# Fitting a helical minibinder to a Hoeflea toxin

A phenylalanine on the surface of a Hoeflea toxin marked this binding site, offering a greasy ring with two arginines nearby. The binder was a 93-residue miniprotein that met the toxin mainly through its second and third helices.

Target sequence: MIRPVYTRLALRDLGNIHAWSVEHFGADQADLYLRQIGATLERAAGAPGFLRDASSVRPGLMKVLAGSHVAYVLSEPGSFRVIRILHGRMDPARWV

Starting binder: MLKKYKKIFKKLLKEVEKALKTYKTKEEKKKAISDVVDILFDLLMKLPFPPGYLGEGEERPSPPTKEEEMKINKAFFEFDEILKKLYKKVEKQ

Predicted complex (target, then binder):
Amino acid sequence: MIRPVYTRLALRDLGNIHAWSVEHFGADQADLYLRQIGATLERAAGAPGFLRDASSVRPGLMKVLAGSHVAYVLSEPGSFRVIRILHGRMDPARWV
Amino acid sequence: MLKKYKKIFKKLLKEVEKALKTYKTKEEKKKAISDVVDILFDLLMKLPFPPGYLGEGEERPSPPTKEEEMKINKAFFEFDEILKKLYKKVEKQ
């Protein structure tokens, strides 16, 4: 079983998403949203065929839809690294 | 705004279900599902968050309320979950 490994920047992204969500939706909904993101990434790590190509952003990069956010990942045999988690309206070329 | 996305999701789901009945290979069925996932990425990039000007002369929907935004997020998760379940079903054929 492959577990996602988060970069320092991806952990910062999650922290920012959580803080914003607490302020706007309250703690319960923010916690639920982050759990949904995490569960989505765990499933994606186990099903690499569902990943979508993001090579235009960076060679070898893939992407995963997670609510209103997009996780950018590197998926290799035995490894699933989450590079960034950005809001869907953000330009990945600027932030990844 | 929520009603617009739910209507789009219903239409896309019907198209996927029709494709799954029509196509014979796993590869064709998987592509039909992944094409819809690509459409979801495009819809997500067009969400107005935060609300504001996108440029002179452009019309954009009114920004959602906090409640509507939360429901839109939930709808994206739910639809993506449906697509993932269909994808797994095709893989097991």

Nothing here was measured: all structures and binding effects were computed predictions. Each round altered the working design, meaning the best binder up to that point.

## Round 1: F77->W

Predicted affinity was lower with F77->W. In the binder's third helix, F77 had rested against target Y33, Q36, A66 and G67. The variant could not be placed reliably on the toxin, so it is only an inference that tryptophan was too bulky.

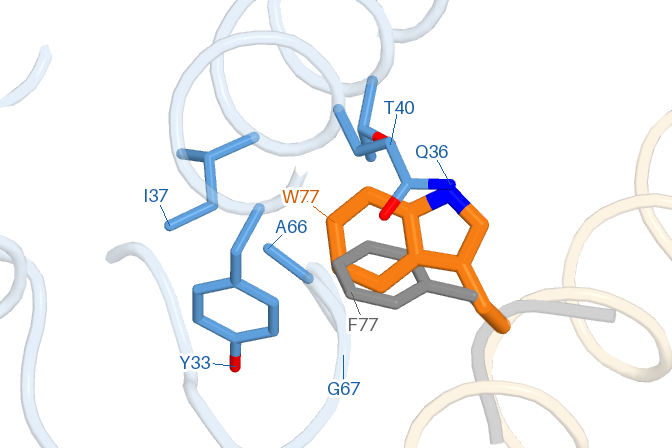
F77->W beside target Y33, Q36, A66 and G67, with the old side chain gray, the new one orange and target residues blue. Only one of the repeated predictions is pictured each time, with dashes for its possible hydrogen bonds; some don't hold up in repeat predictions, and the text doesn't count them.

## Round 2: D38->T/N73->D

D38->T/N73->D was predicted to diminish binding sharply. Binder D38 had only grazed target R52, while N73 lay against target Y33 and hydrogen-bonded to S68. No dependable model of the new complex emerged. Replacing a neutral amide with a charge may have been costly, but either substitution could have contributed.

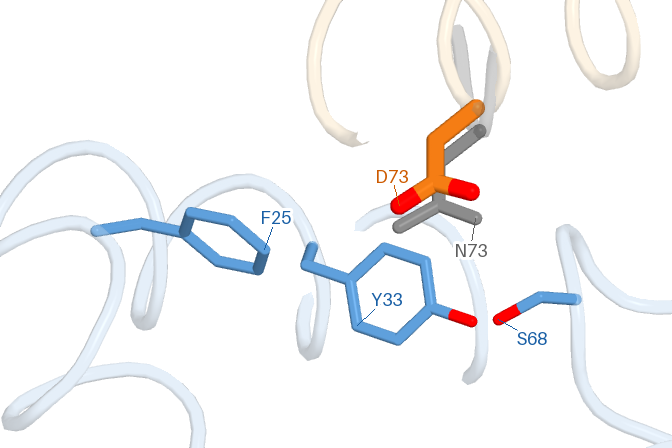
N73->D near target F25, Y33 and S68, with the variant overlaid on the earlier pose.

## Round 3: F77->L

F77->L was expected to hurt binding. The variant's placement was uncertain, leaving no new contacts to read. Leucine is hydrophobic too, but it probably could not cover the surface around target Y33 and G67 as a flat ring did.

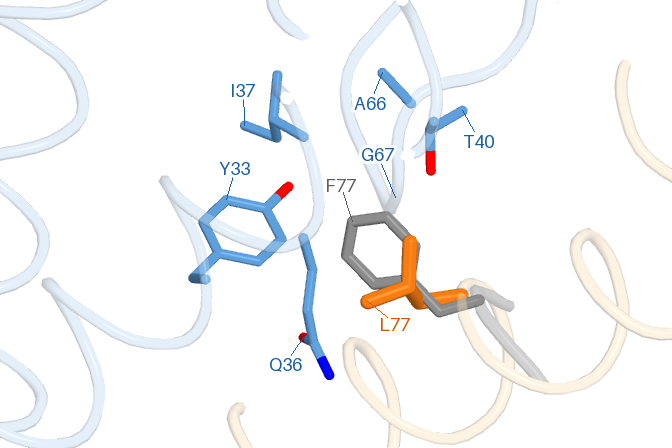
F77->L among target Y33, Q36, I37, A66 and G67.

## Round 4: D38->Q

D38->Q was inferior by the score, so the starting binder remained the working design. This second-helix aspartate scarcely reached target R52, and the glutamine variant had no trustworthy binding geometry. Opposite charges attract without close packing, which might explain why removing the acid carried a cost.

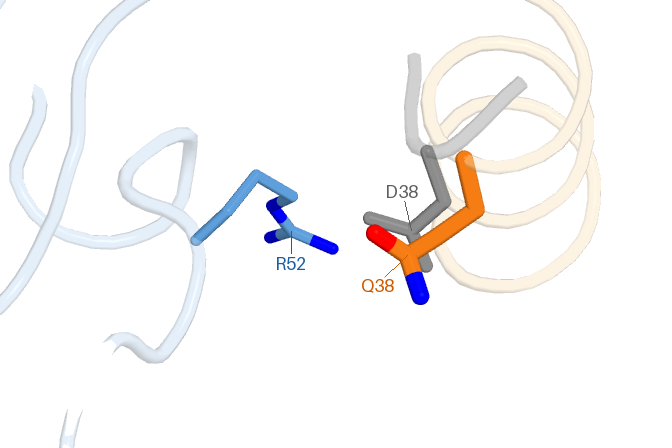
D38->Q near target R52, with the variant overlaid on the earlier pose.

## Round 5: K84->H

K84->H was predicted to boost binding greatly and entered the working design. The third-helix lysine had touched target F50 while holding its positive charge near target R43. Histidine kept the F50 contact, packed against R43 and A47, and hydrogen-bonded to the R43 backbone. Binder L83 also came to rest on target F50. Because histidine is mostly neutral, relief of charge repulsion was a likely reason for the gain.

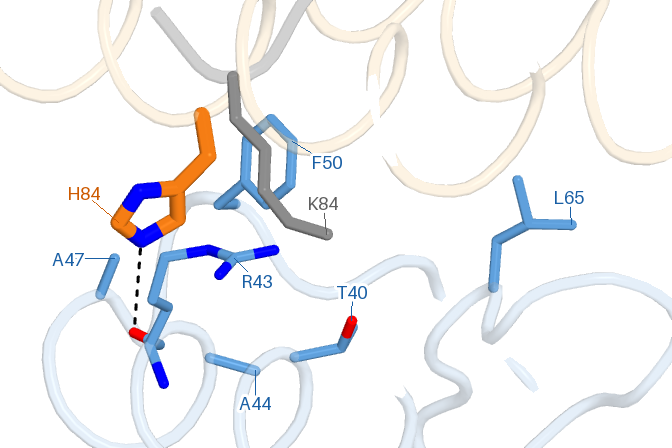
K84->H beside target R43, A47 and F50.

## Round 6: M70->F/D80->E

With M70->F/D80->E, the binder was predicted to bind much more weakly. Binder M70 had spanned target F25 and Q29, whereas phenylalanine reached only Q29. Binder D80 had made only glancing contacts, and the longer glutamate formed a salt bridge with target R43 and touched F50. Meanwhile, binder K66 lost its hydrogen bond to the target H24 backbone. The losses may have outweighed the new bridge, though neither substitution was tested alone.

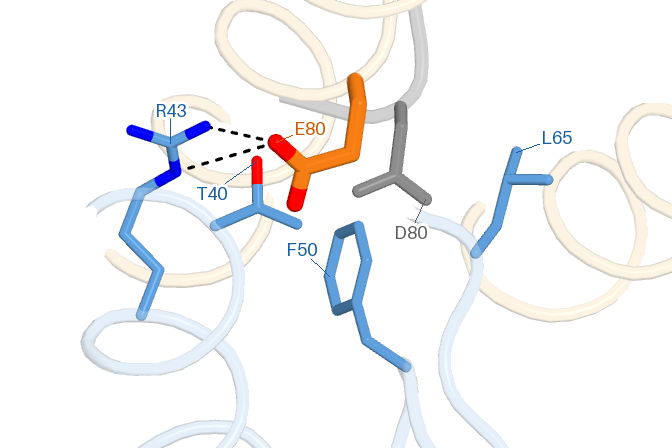
D80->E with target T40, R43, F50 and L65.

## Round 7: F77->Y

Predicted affinity was far lower after F77->Y. In the working design, phenylalanine contacted target Y33, Q36, I37, A66 and G67, but tyrosine retained only Q36. Binder K66 and H84 also lost their hydrogen bonds to the target backbone. The pocket seemingly had no room or partner for the added hydroxyl.

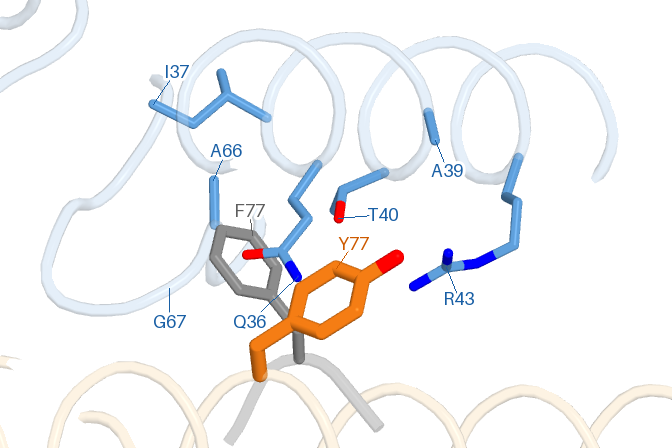
F77->Y near target Q36, I37, T40, A66 and G67.

## Round 8: F77->H

F77->H was expected to hurt considerably. Histidine likewise kept only target Q36 from the phenylalanine's contacts, and binder N73 parted from target Y33, although binder D80 gained a salt bridge to target R43. A smaller, polar ring was presumably a poor filler for this pocket.

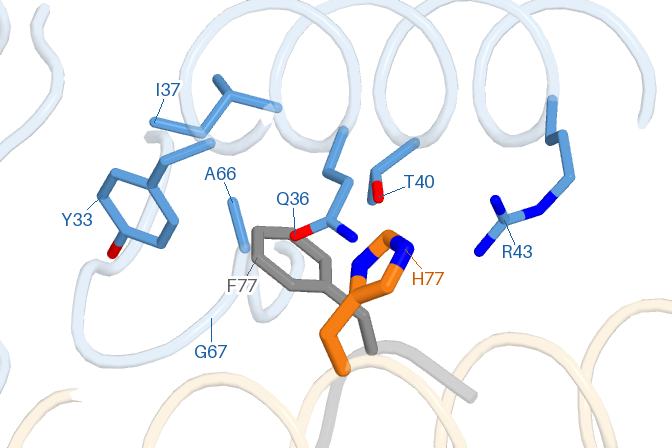
F77->H near target Y33, Q36, I37 and R43.

## Round 9: S34->Q/H84->L

S34->Q/H84->L left predicted affinity about the same and was not kept. At binder position 34, glutamine traded a hydrogen bond with target R52 for one with the G49 backbone. Leucine at 84 still lay against target R43 and F50 but gave up the backbone hydrogen bond and the A47 contact. This fitted the idea that position 84 chiefly needed to shed its positive charge, although the two substitutions could have offset each other.

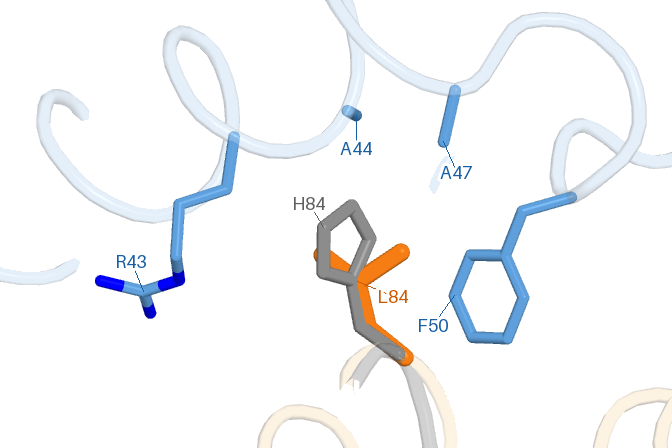
H84->L beside target R43, A44, A47 and F50.

## Round 10: F49->I

By the score, F49->I was far inferior. This binder loop residue had leaned on target S68 and made a backbone hydrogen bond with target H87. Isoleucine did neither and touched target R89 instead. Its branched shape may have shifted the loop as well as removing an aromatic surface.

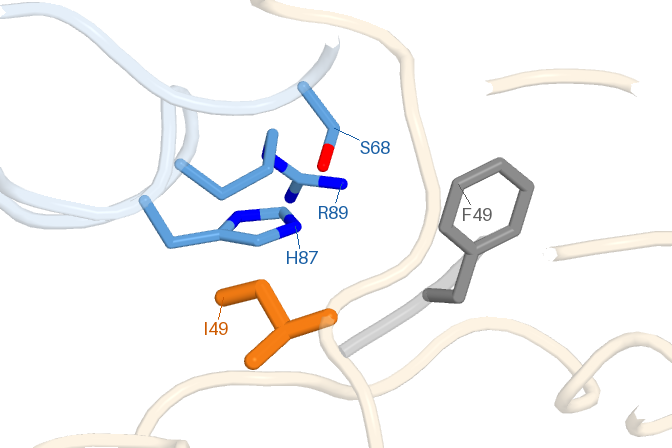
F49->I with target S68, H87 and R89.

## Round 11: P50->Q

P50->Q made no appreciable difference to predicted binding, so proline stayed. Both residues sat against target H87, suggesting that this loop position did not depend on proline's rigidity.

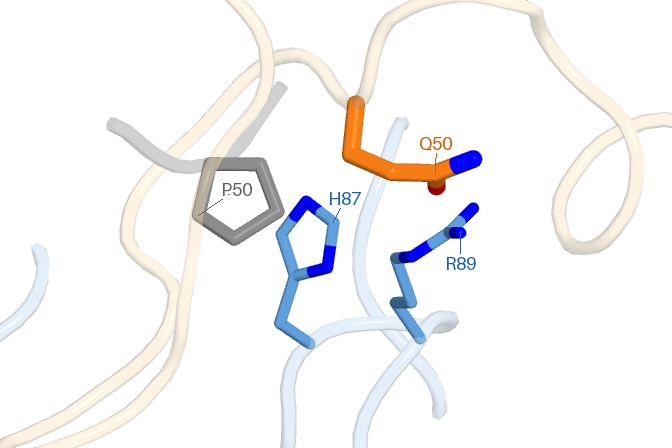
P50->Q near target H87 and R89, with the old binder overlaid on the new pose.

## Round 12: Y87->H

Y87->H was predicted to diminish binding substantially. Late in the binder's third helix, tyrosine had covered target G49 and F50 and hydrogen-bonded to the G49 backbone. Histidine kept only F50, and nearby binder H84 lost its bond to the target R43 backbone. The shorter side chain probably lacked the reach to pack and hydrogen-bond at once.

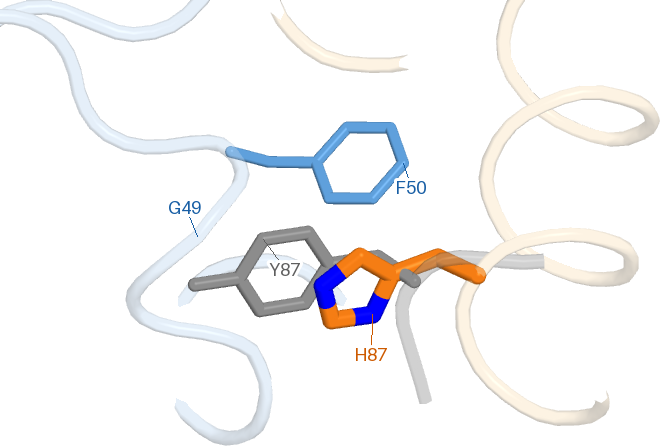
Y87->H beside target G49 and F50.

## Round 13: L44->Q

The L44->Q variant was predicted to bind more tightly and became the working design. Leucine in the second helix had touched target L65, S68 and G88. Glutamine kept L65 and S68 and added hydrogen bonds to the backbone of target G67 and H69. Its amide plausibly satisfied polar groups that leucine could only cover.

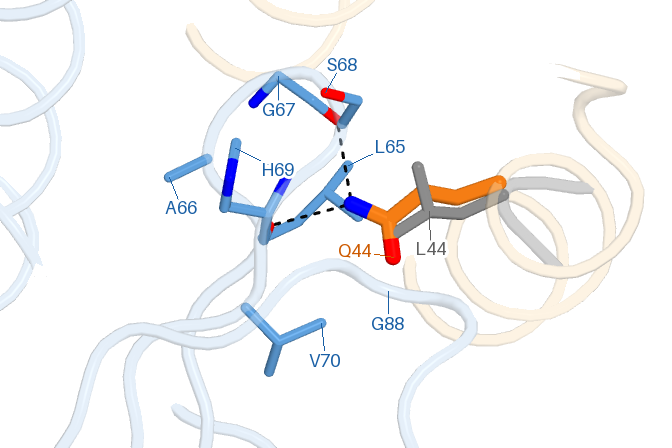
L44->Q among target L65, G67, S68, H69 and G88.

## Round 14: L47->Q/Y87->S

L47->Q/Y87->S gave lower predicted affinity. Binder position 47 kept its backbone hydrogen bond with target R89. Serine at 87 still touched target F50 but lost both the packing and the hydrogen bond at G49. Round 12 made the missing tyrosine the likelier cause, though this pair could not establish that.

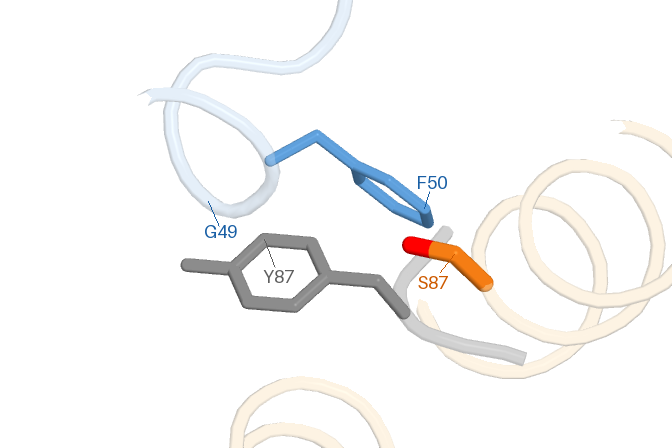
Y87->S beside target G49 and F50.

## Round 15: P48->A

Predicted binding was essentially unchanged by P48->A, which was not carried forward. Proline at the end of the second helix had merely brushed target R89, while alanine made a backbone hydrogen bond with it. Binder I33 gained contact with target F50 and binder S34 moved toward target G49, but binder Q44 lost its bond to target H69. These shifts may have cancelled out.

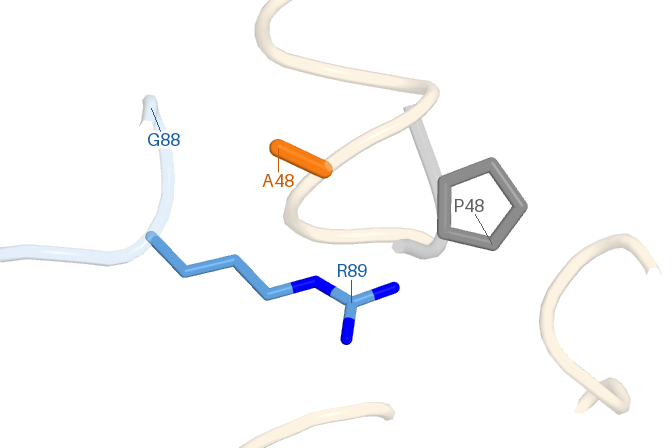
P48->A near target G88 and R89, with the old binder overlaid on the new pose.

## Round 16: P48->I/G57->N

P48->I/G57->N was expected to help, and both substitutions were kept. Isoleucine exchanged proline's faint contact with target R89 for a faint one with S68, and loop position 57 had no consistent target contact before or after. Binder I33 and S34 shifted much as they had in round 15, where there was no net benefit. The contacts therefore did not explain the gain, and neither substitution could be credited alone.

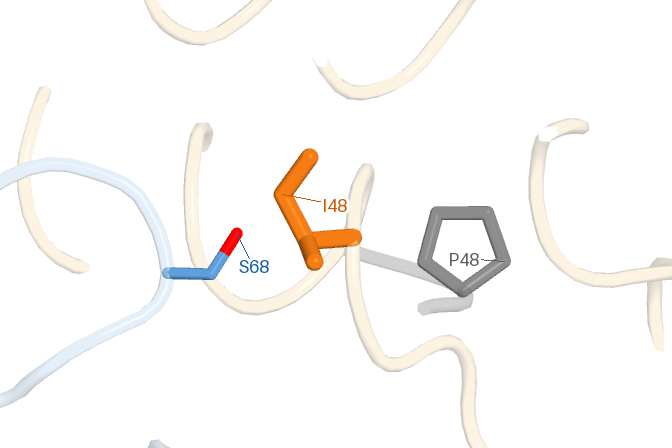
P48->I near target S68, with the old binder overlaid on the new pose.

## What this target wants from a binder

The best design came from round 16 and carried L44->Q/P48->I/G57->N/K84->H. Its predicted affinity was far higher than that of the start, and its interface was modelled with confidence.

Final binder: MLKKYKKIFKKLLKEVEKALKTYKTKEEKKKAISDVVDILFDLQMKLIFPPGYLGENEERPSPPTKEEEMKINKAFFEFDEILHKLYKKVEKQ

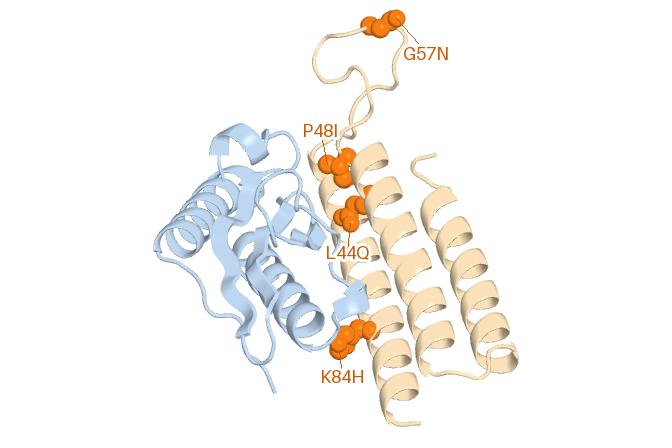
The final complex, with the target pale blue, the binder pale orange and side chains that differ from the start as orange spheres.

The predictions favored surrounding target F50, here with binder I33, V37, D80, L83, H84 and Y87. Tyrosine suited position 87, where it also hydrogen-bonded to the target G49 backbone. Position 84 fared best with a largely uncharged side chain beside target R43. In the final model, acids met the arginines: binder D80 paired with target R43, and binder D38 and D42 with target R52.

Phenylalanine was preferred at binder position 77, against target Y33, Q36, I37, A66 and G67, and at loop position 49, against target S68 and H87 through R89. Binder F41 and M45 covered target L65, where glutamine at 44 combined packing with a hydrogen bond to the target backbone.

The predictions argued against lysine at 84, larger, smaller or more polar replacements at 77, shorter side chains at 87, isoleucine at 49 and loss of the acid at 38. They also disfavored variants that gained a salt bridge while giving up established packing and backbone hydrogen bonds.